# Computational notebook: binder changes against a minor capsid protein

The target is a minor capsid protein.

Target sequence: MVVKQTRQTQTDIVKALIRFLQQSVDFYAGADIGDFRKSGNRIAFDLRATDKRKRYFNGNVRQWFSLKVYAKSTDWNVAVNFLDSVSAAIDDASRGNVVSEDHRFSFISATPTGAVAYAGTMTDDGQNYVIWNVPFELQVQIIK

Starting binder, a 79-residue minibinder: MTLEELREKFMNGGGDPFKEFRKQMKEKAKKGDKKVVEKVLKHTKKILKVYDEPKDEEQERQKKAYEKFKKDLEELLSQ

Nothing here was measured at the bench: the structures and every verdict on binding were computed.

## V40I

The first change was V40I, in the binder's third helix. The starting design had no pose the model could trust, so what V40 touched could not be said. Both side chains are apolar and branched, and isoleucine is one carbon larger.

Given V40I, the model expected binding that was essentially unaltered. The best design so far remained the starting design. I40 had no trustworthy placement either, so no contact explains the result; the likely reason is simply that the two side chains are so alike.

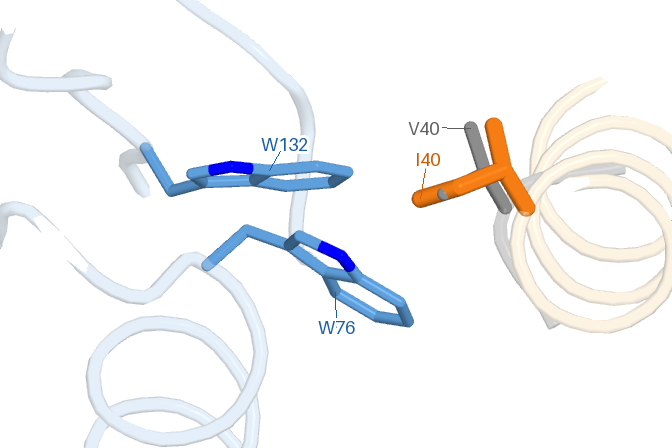
Close-up of V40I with the target's W76 and W132, the old side chain in gray, the new one in orange and the target's residues in blue. Only one of the repeated predictions is pictured each time, with dashes for its possible hydrogen bonds; the text counts only contacts that most of the models share.

## Y66R

Y66R was made in the fourth helix of the starting design. Y66 had no reliable contacts to report. The change swapped an aromatic ring for a long, positively charged chain.

It was Y66R that was being evaluated, and the resulting mutant was predicted to be a looser binder of the target than the best design so far. The starting design was kept. R66 could not be placed with confidence, so the reason is a guess from chemistry: the position may favor an aromatic side chain over a charged one.

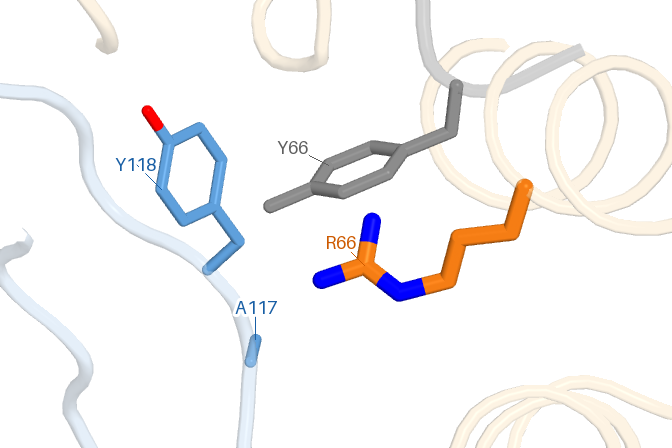
Close-up of Y66R with the target's A117 and Y118.

## E20Q

E20Q, in the second helix, was also made on the starting design, where the contacts of E20 were unknown. Glutamine is nearly the same size as glutamate but carries no charge.

The way I see it, E20Q was a non-event for predicted binding, and the starting design stayed in place. Q20 had no dependable position. The charge at this site may have mattered little, though no contact was available to test that.

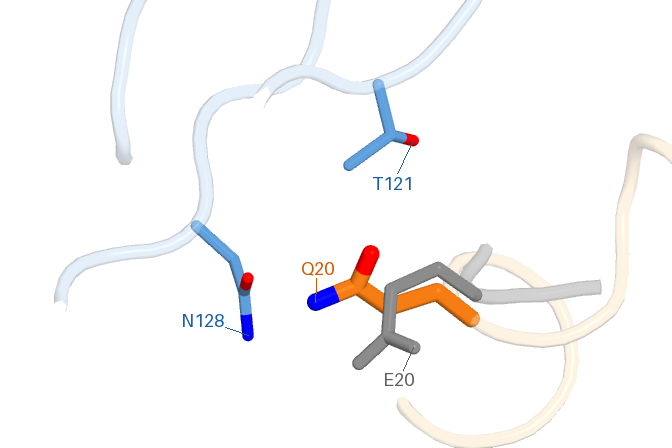
Close-up of E20Q with the target's T121 and N128.

## V40M

This mutant returned to helix 3 of the starting design with V40M. The contacts of V40 were still unknown. Methionine is apolar like valine, but longer, unbranched and more flexible.

The V40M mutant was predicted to bind the target far more avidly than the best design so far, and it became the new best. M40 now lay against two target tryptophans, W76 and W132. The extra length probably let an apolar side chain reach those aromatic surfaces, where isoleucine had brought no predicted gain.

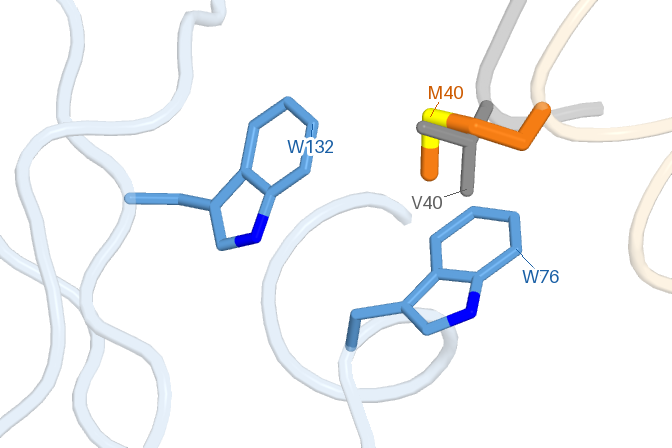
Close-up of V40M with the target's W76 and W132.

## L3P

With M40 in place, L3P was tried in the first helix. L3 made a hydrogen bond from its own backbone to the target's D35, and its side chain rested on D35, F36 and Y70.

For predicted binding to the target, L3P was harmful, by a large margin, and the M40 design was retained. P3 still met D35 and Y70, but the backbone hydrogen bond and the contact with F36 were gone. Nearby, L6 lost A119 and G120. Proline lacks the backbone N–H that leucine has, which probably accounts for the missing hydrogen bond.

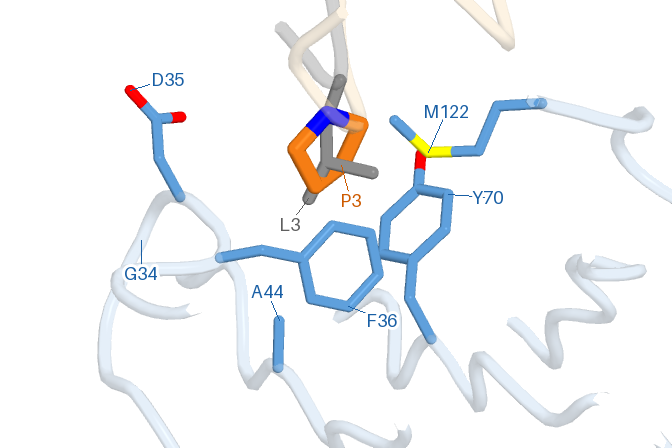
Close-up of L3P with the target's G34, D35, F36, A44, Y70 and M122.

## F21L

F21L was made in the second helix of the M40 design. F21 sat among four target residues: W76, Y118, V130 and W132.

The entry for F21L listed its predicted effect on binding as strongly unfavorable, so F21 stayed. L21 kept W76, Y118 and W132 but lost V130. Elsewhere, H43 gave up a hydrogen bond to the backbone of V116, and I47 no longer met A115. Leucine is smaller and has no aromatic ring, which may have left this apolar, aromatic patch less well filled.

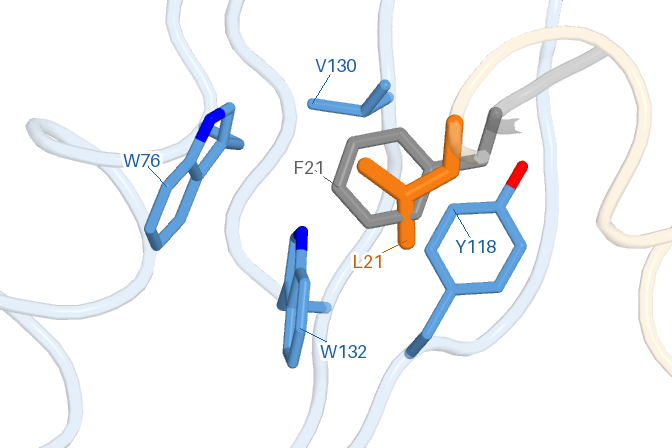
Close-up of F21L with the target's W76, Y118, V130 and W132.

## T2S

T2S changed a loop residue at the start of the M40 design. T2 made only slight contact with the target's D35 and M122. Serine keeps the hydroxyl and drops a methyl group.

Given T2S, the model expected binding that was greatly diminished, and T2 was kept. S2 still grazed D35 but no longer reached M122, while Y66 gained contact with A117. Losing one methyl fits the missing M122 contact, but the contacts do not explain so large a predicted drop.

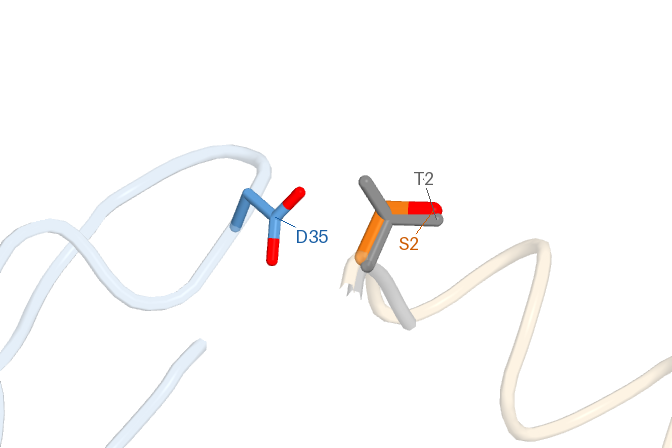
Close-up of T2S with the target's D35.

## L6I

L6I was made in the first helix of the M40 design. L6 was an apolar anchor against the target's A119, G120, M122 and I131.

It was L6I that was being evaluated, and the resulting mutant was predicted to be a much looser binder of the target than the best design so far, which therefore did not change. I6 kept A119 and I131 but lost G120 and M122. Isoleucine is as apolar as leucine but branches closer to the backbone, so shape rather than polarity may have been at fault.

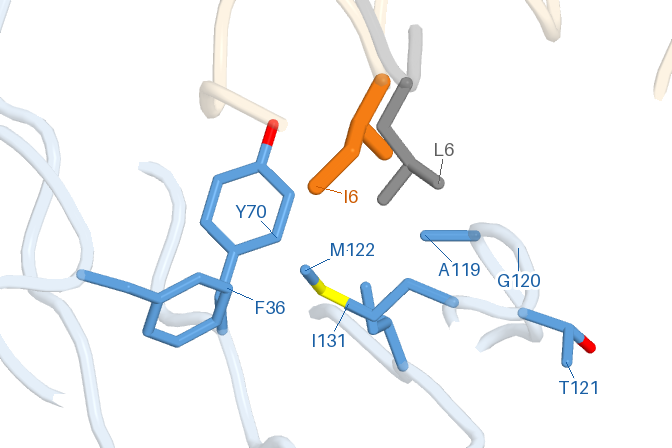
Close-up of L6I with the target's F36, Y70, A119, G120, T121, M122 and I131.

## R7K

R7K kept a positive charge in helix 1 of the M40 design while shortening its carrier. R7 had been near the target's K68, a pairing of like charges.

The way I see it, R7K was a heavy loss for predicted binding, and R7 was retained. Yet K7 formed a salt bridge with D46 and a hydrogen bond to Y70, against whose ring it also lay, with R48 as a nearby like charge. Elsewhere, L6 lost A119 and K39 lost its contacts with N77. Those losses may have contributed, but the local contacts do not explain the result.

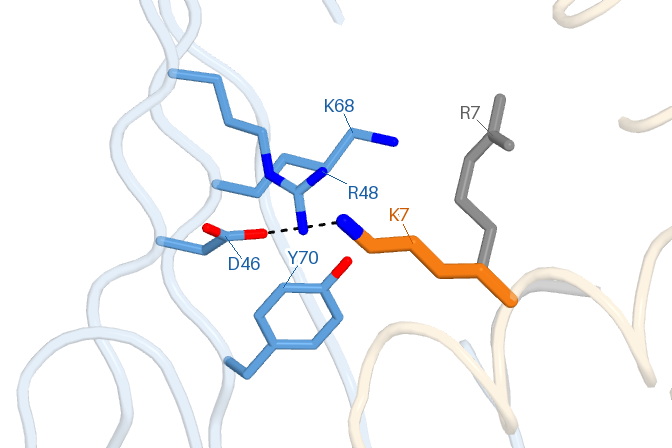
Close-up of R7K with the target's D46, R48, K68 and Y70.

## I47M

I47M was made in helix 3 of the M40 design. I47 rested against the target's A115. Methionine is also apolar, but longer and more flexible.

The I47M mutant was predicted to bind the target far less avidly than the best design so far, and I47 stayed. The model no longer gave a trustworthy placement, so M47 had no contacts to read. A longer side chain may suit the space beside a small alanine poorly, though this is only an inference.

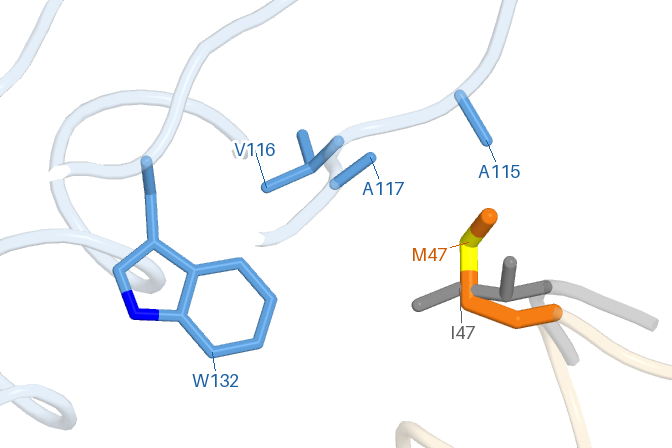
Close-up of I47M with the target's A115, V116, A117 and W132.

## F10Y and K39R

Two changes were made together on the M40 design. F10Y, in helix 1, altered a ring lying against the target's A119. K39R, in helix 3, altered a lysine that met W76 and N77 and hydrogen-bonded to N77.

For predicted binding to the target, the pair was harmful, again by a large margin, and neither change was carried forward. Y10 met G120 instead of A119, and R39 kept W76 but lost N77. New salt bridges, R7 with D46 and K46 with D84, did not rescue the design. The lost N77 hydrogen bond may have mattered, but the blame cannot be divided between the two changes.

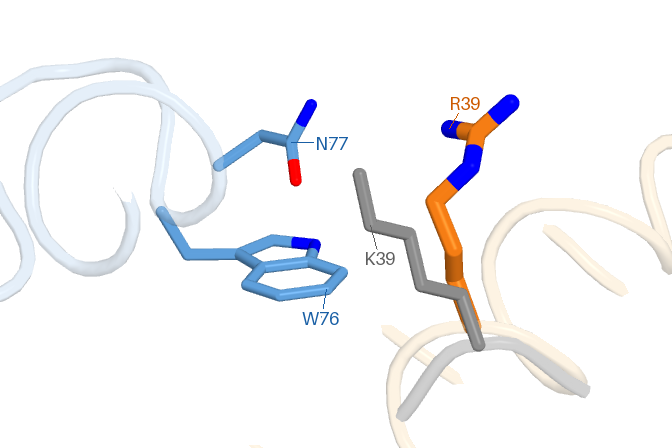
Close-up of K39R with the target's W76 and N77.

## R7M

R7M returned to helix 1 of the M40 design, replacing the arginine near the target's K68 with an apolar, uncharged side chain.

The entry for R7M listed its predicted effect on binding as strongly unfavorable, and R7 was kept once more. M7 lay against Y70, but L6 lost A119 and E58 lost its salt bridge with K68. Removing a like charge near K68 might have been expected to help, so the local contacts do not account for the outcome; the lost salt bridge is one possible contributor.

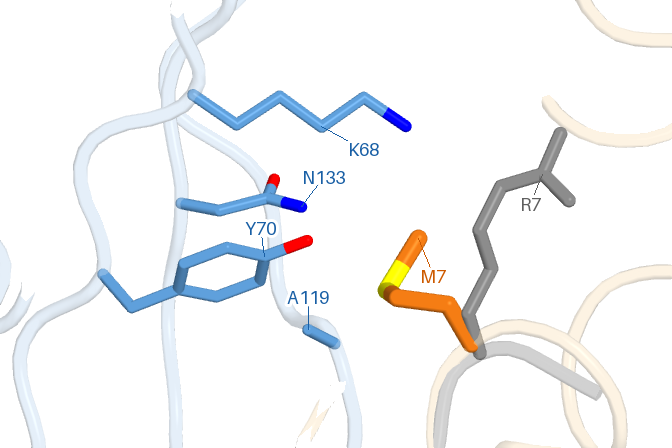
Close-up of R7M with the target's K68, Y70, A119 and N133.

## Q62Y

Q62Y was made in the fourth helix of the M40 design. The side chain of Q62 hydrogen-bonded to the backbone of the target's Y118. Tyrosine brings an aromatic ring and keeps a polar group at its end.

Given Q62Y, the model expected binding that was greatly improved, and the mutant became the best design so far. Y62 kept the hydrogen bond to the backbone of Y118, added one to N133, and lay against A117. Its mix of aromatic surface and hydroxyl probably suited a site offering both apolar and polar partners.

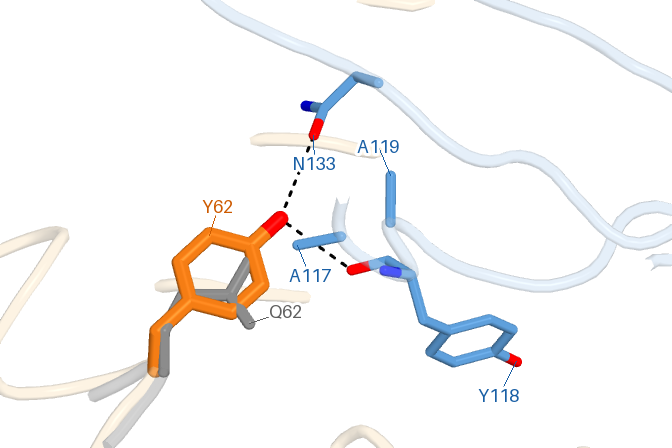
Close-up of Q62Y with the target's A117, Y118, A119 and N133.

## F21L, with Y62 present

F21L was repeated in helix 2, now in the design carrying both M40 and Y62. F21 again met the target's W76, Y118, V130 and W132.

It was F21L that was being evaluated, and the resulting mutant was predicted to be about as tight a binder of the target as the best design so far. F21 was retained. L21 touched only Y118, while the neighboring E20 gained a hydrogen bond to N128. The smaller side chain fits the reduced contact, but the contacts do not show why the loss was tolerated here and not before.

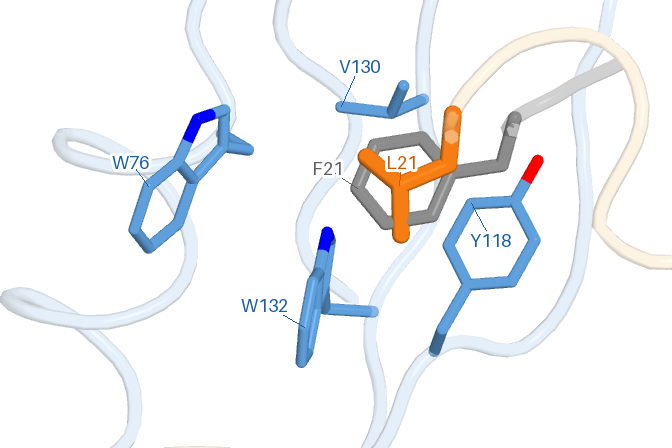
Close-up of F21L, in the design with Y62, with the target's W76, Y118, V130 and W132.

## Q24M and I47V

Two changes were made together on the M40, Y62 design. Q24M, in helix 2, replaced a polar side chain that only grazed the target's T121 and V130. I47V, in helix 3, trimmed one carbon from a side chain resting on A115 and A117.

The way I see it, the pair was a plain gain for predicted binding, and both changes were carried forward. M24 still only brushed V130, and V47 kept A115 but not A117. Meanwhile H43 met V116, and Y66 met A117. The slimmer valine may have suited the small alanine, but the gain cannot be assigned to either change alone.

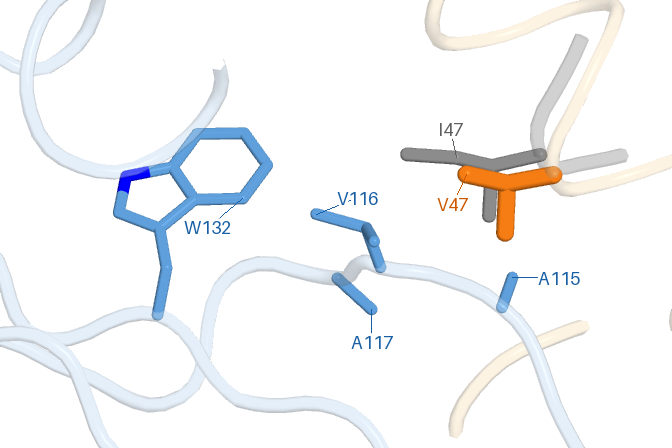
Close-up of I47V with the target's A115, V116, A117 and W132.

## M40T and Y51M

This double mutant changed two positions in helix 3 of the new best design. M40 lay against the target's W76 and W132. Y51 met G114 and A115, and its side chain hydrogen-bonded to the backbone of A115. M40T put in a short, polar side chain; Y51M removed both ring and hydroxyl.

The double mutant was predicted to bind the target far less avidly than the best design so far, which was left as it was. Neither T40 nor M51 could be placed with confidence. Losing apolar reach at 40 and a polar group at 51 could each have hurt, but the two effects were not separated.

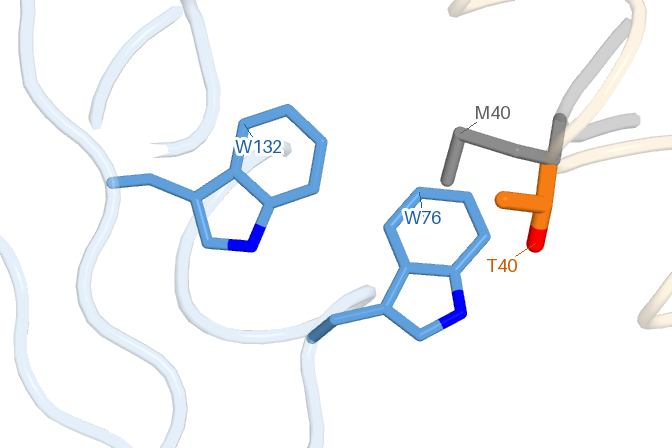
Close-up of M40T with the target's W76 and W132.

## E4I and F18M

E4I and F18M were made together on the same best design. E4, in helix 1, formed a salt bridge with the target's R48. F18, in a loop, lay against Y118.

For predicted binding to the target, the pair was inconsequential, and E4 and F18 stayed. I4 only skimmed R48, while M18 kept Y118. R7 also lost its salt bridge with D46 and its hydrogen bond to Y70, though it was no longer close to the like-charged R48. Methionine is apolar enough to replace phenylalanine against Y118, but the contacts do not explain why losing two salt bridges cost so little.

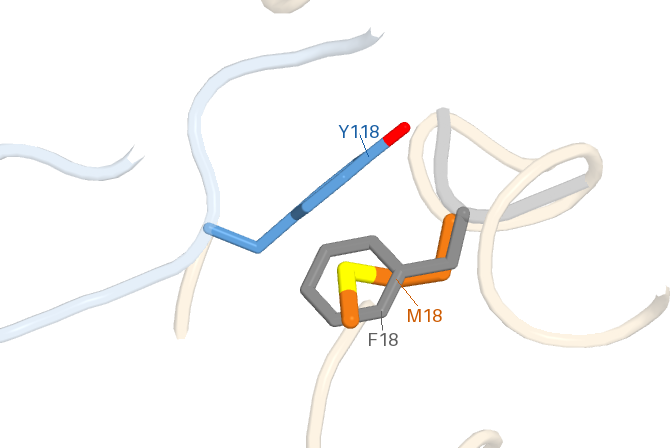
Close-up of F18M with the target's Y118.

## M1R and Y62S

M1R and Y62S were also made together on that design. M1, in the leading loop, rested on the target's M122. Y62, in helix 4, met A117 and hydrogen-bonded to N133 and to the backbone of Y118.

The entry for the pair listed its predicted effect on binding as null, so M1 and Y62 were retained. R1 made slight contact with D35, and S62 only grazed A117. T2 gained a backbone hydrogen bond to D35 and contact with M122, while L6 exchanged M122 for Y70. Serine is too small to replace tyrosine's contacts; the new ones near the start of the chain may have compensated.

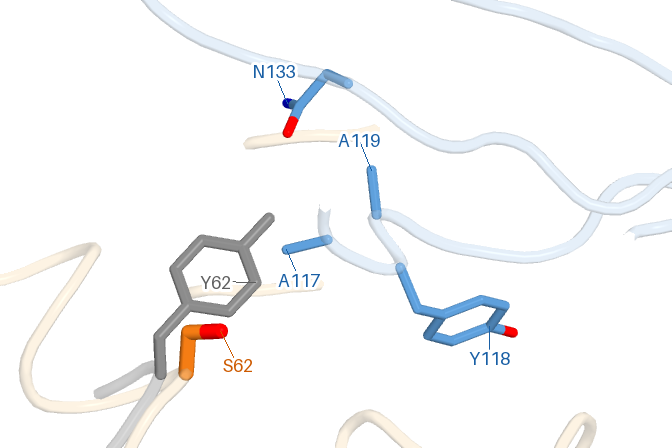
Close-up of Y62S with the target's A117, Y118, A119 and N133.

## L6R

L6R was made in helix 1 of the same best design. L6 lay against the target's A119, G120, M122 and I131. Arginine is longer and positively charged.

Given L6R, the model expected binding that was about unaltered, and L6 was kept. R6 still met I131 and its side chain hydrogen-bonded to the backbone of T121, but the other apolar contacts were lost. K46 gained a salt bridge with D84, while M1 lost M122. The new polar contacts may have offset the lost apolar ones.

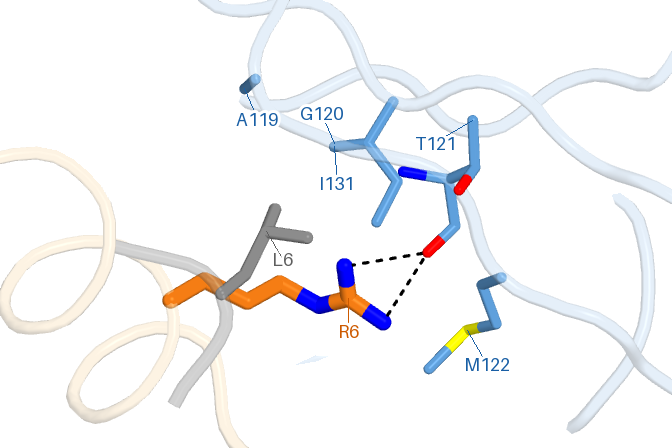
Close-up of L6R with the target's A119, G120, T121, M122 and I131.

## The best design overall

The overall best was the design carrying V40M, Q62Y, Q24M and I47V. It was predicted to bind far better than the starting design, and its modelled interface was confident.

Final sequence: MTLEELREKFMNGGGDPFKEFRKMMKEKAKKGDKKVVEKMLKHTKKVLKVYDEPKDEEQERYKKAYEKFKKDLEELLSQ

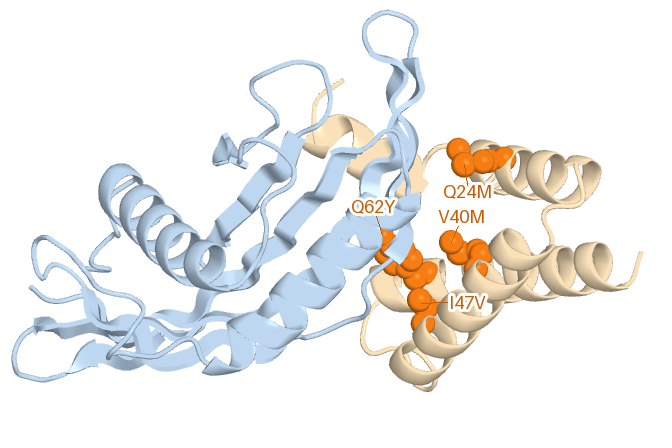
The whole final complex, with the target in pale blue, the binder in pale orange and the side chains that differ from the start as orange spheres.

## What this target wants from a binder

The predictions favor a long, flexible apolar side chain at binder position 40, facing the target's W76 and W132. Methionine brought a large gain where isoleucine brought none; threonine coincided with a collapse, though Y51M came with it. Phenylalanine at 21 serves the same aromatic patch, but its value depended on the rest of the design: leucine was costly before Y62 was present and tolerated afterward.

Near A115 and A117, the predictions favor a compact apolar residue at 47 and advise against methionine there. Valine belonged to an improved pair, so its own share is unknown. Tyrosine at 62 suits the mixed site formed by A117, the backbone of Y118 and N133. It was a large gain over glutamine, yet serine was tolerated alongside M1R, so it may not be indispensable. Tyrosine at 66 is also worth keeping, since arginine was predicted to be worse.

At the first helix, position 3 favors leucine, with its backbone hydrogen bond to D35; proline should be avoided. Leucine at 6 covers A119, G120, M122 and I131. Isoleucine was poor in the earlier design, while arginine was neutral in the later one, so an apolar residue is not strictly required. Arginine at 7 outperformed lysine and methionine, for reasons the contacts leave unclear.

Charge needs pairing: in the final model, E4 faces R48, E58 faces K68 and R7 faces D46. E4 could be lost alongside F18M without predicted cost, so these bridges look supportive rather than decisive. The safest course the predictions suggest is to keep the apolar contacts with W76 and W132, keep side chains small beside A115, and retest any change whenever the surrounding design has moved on.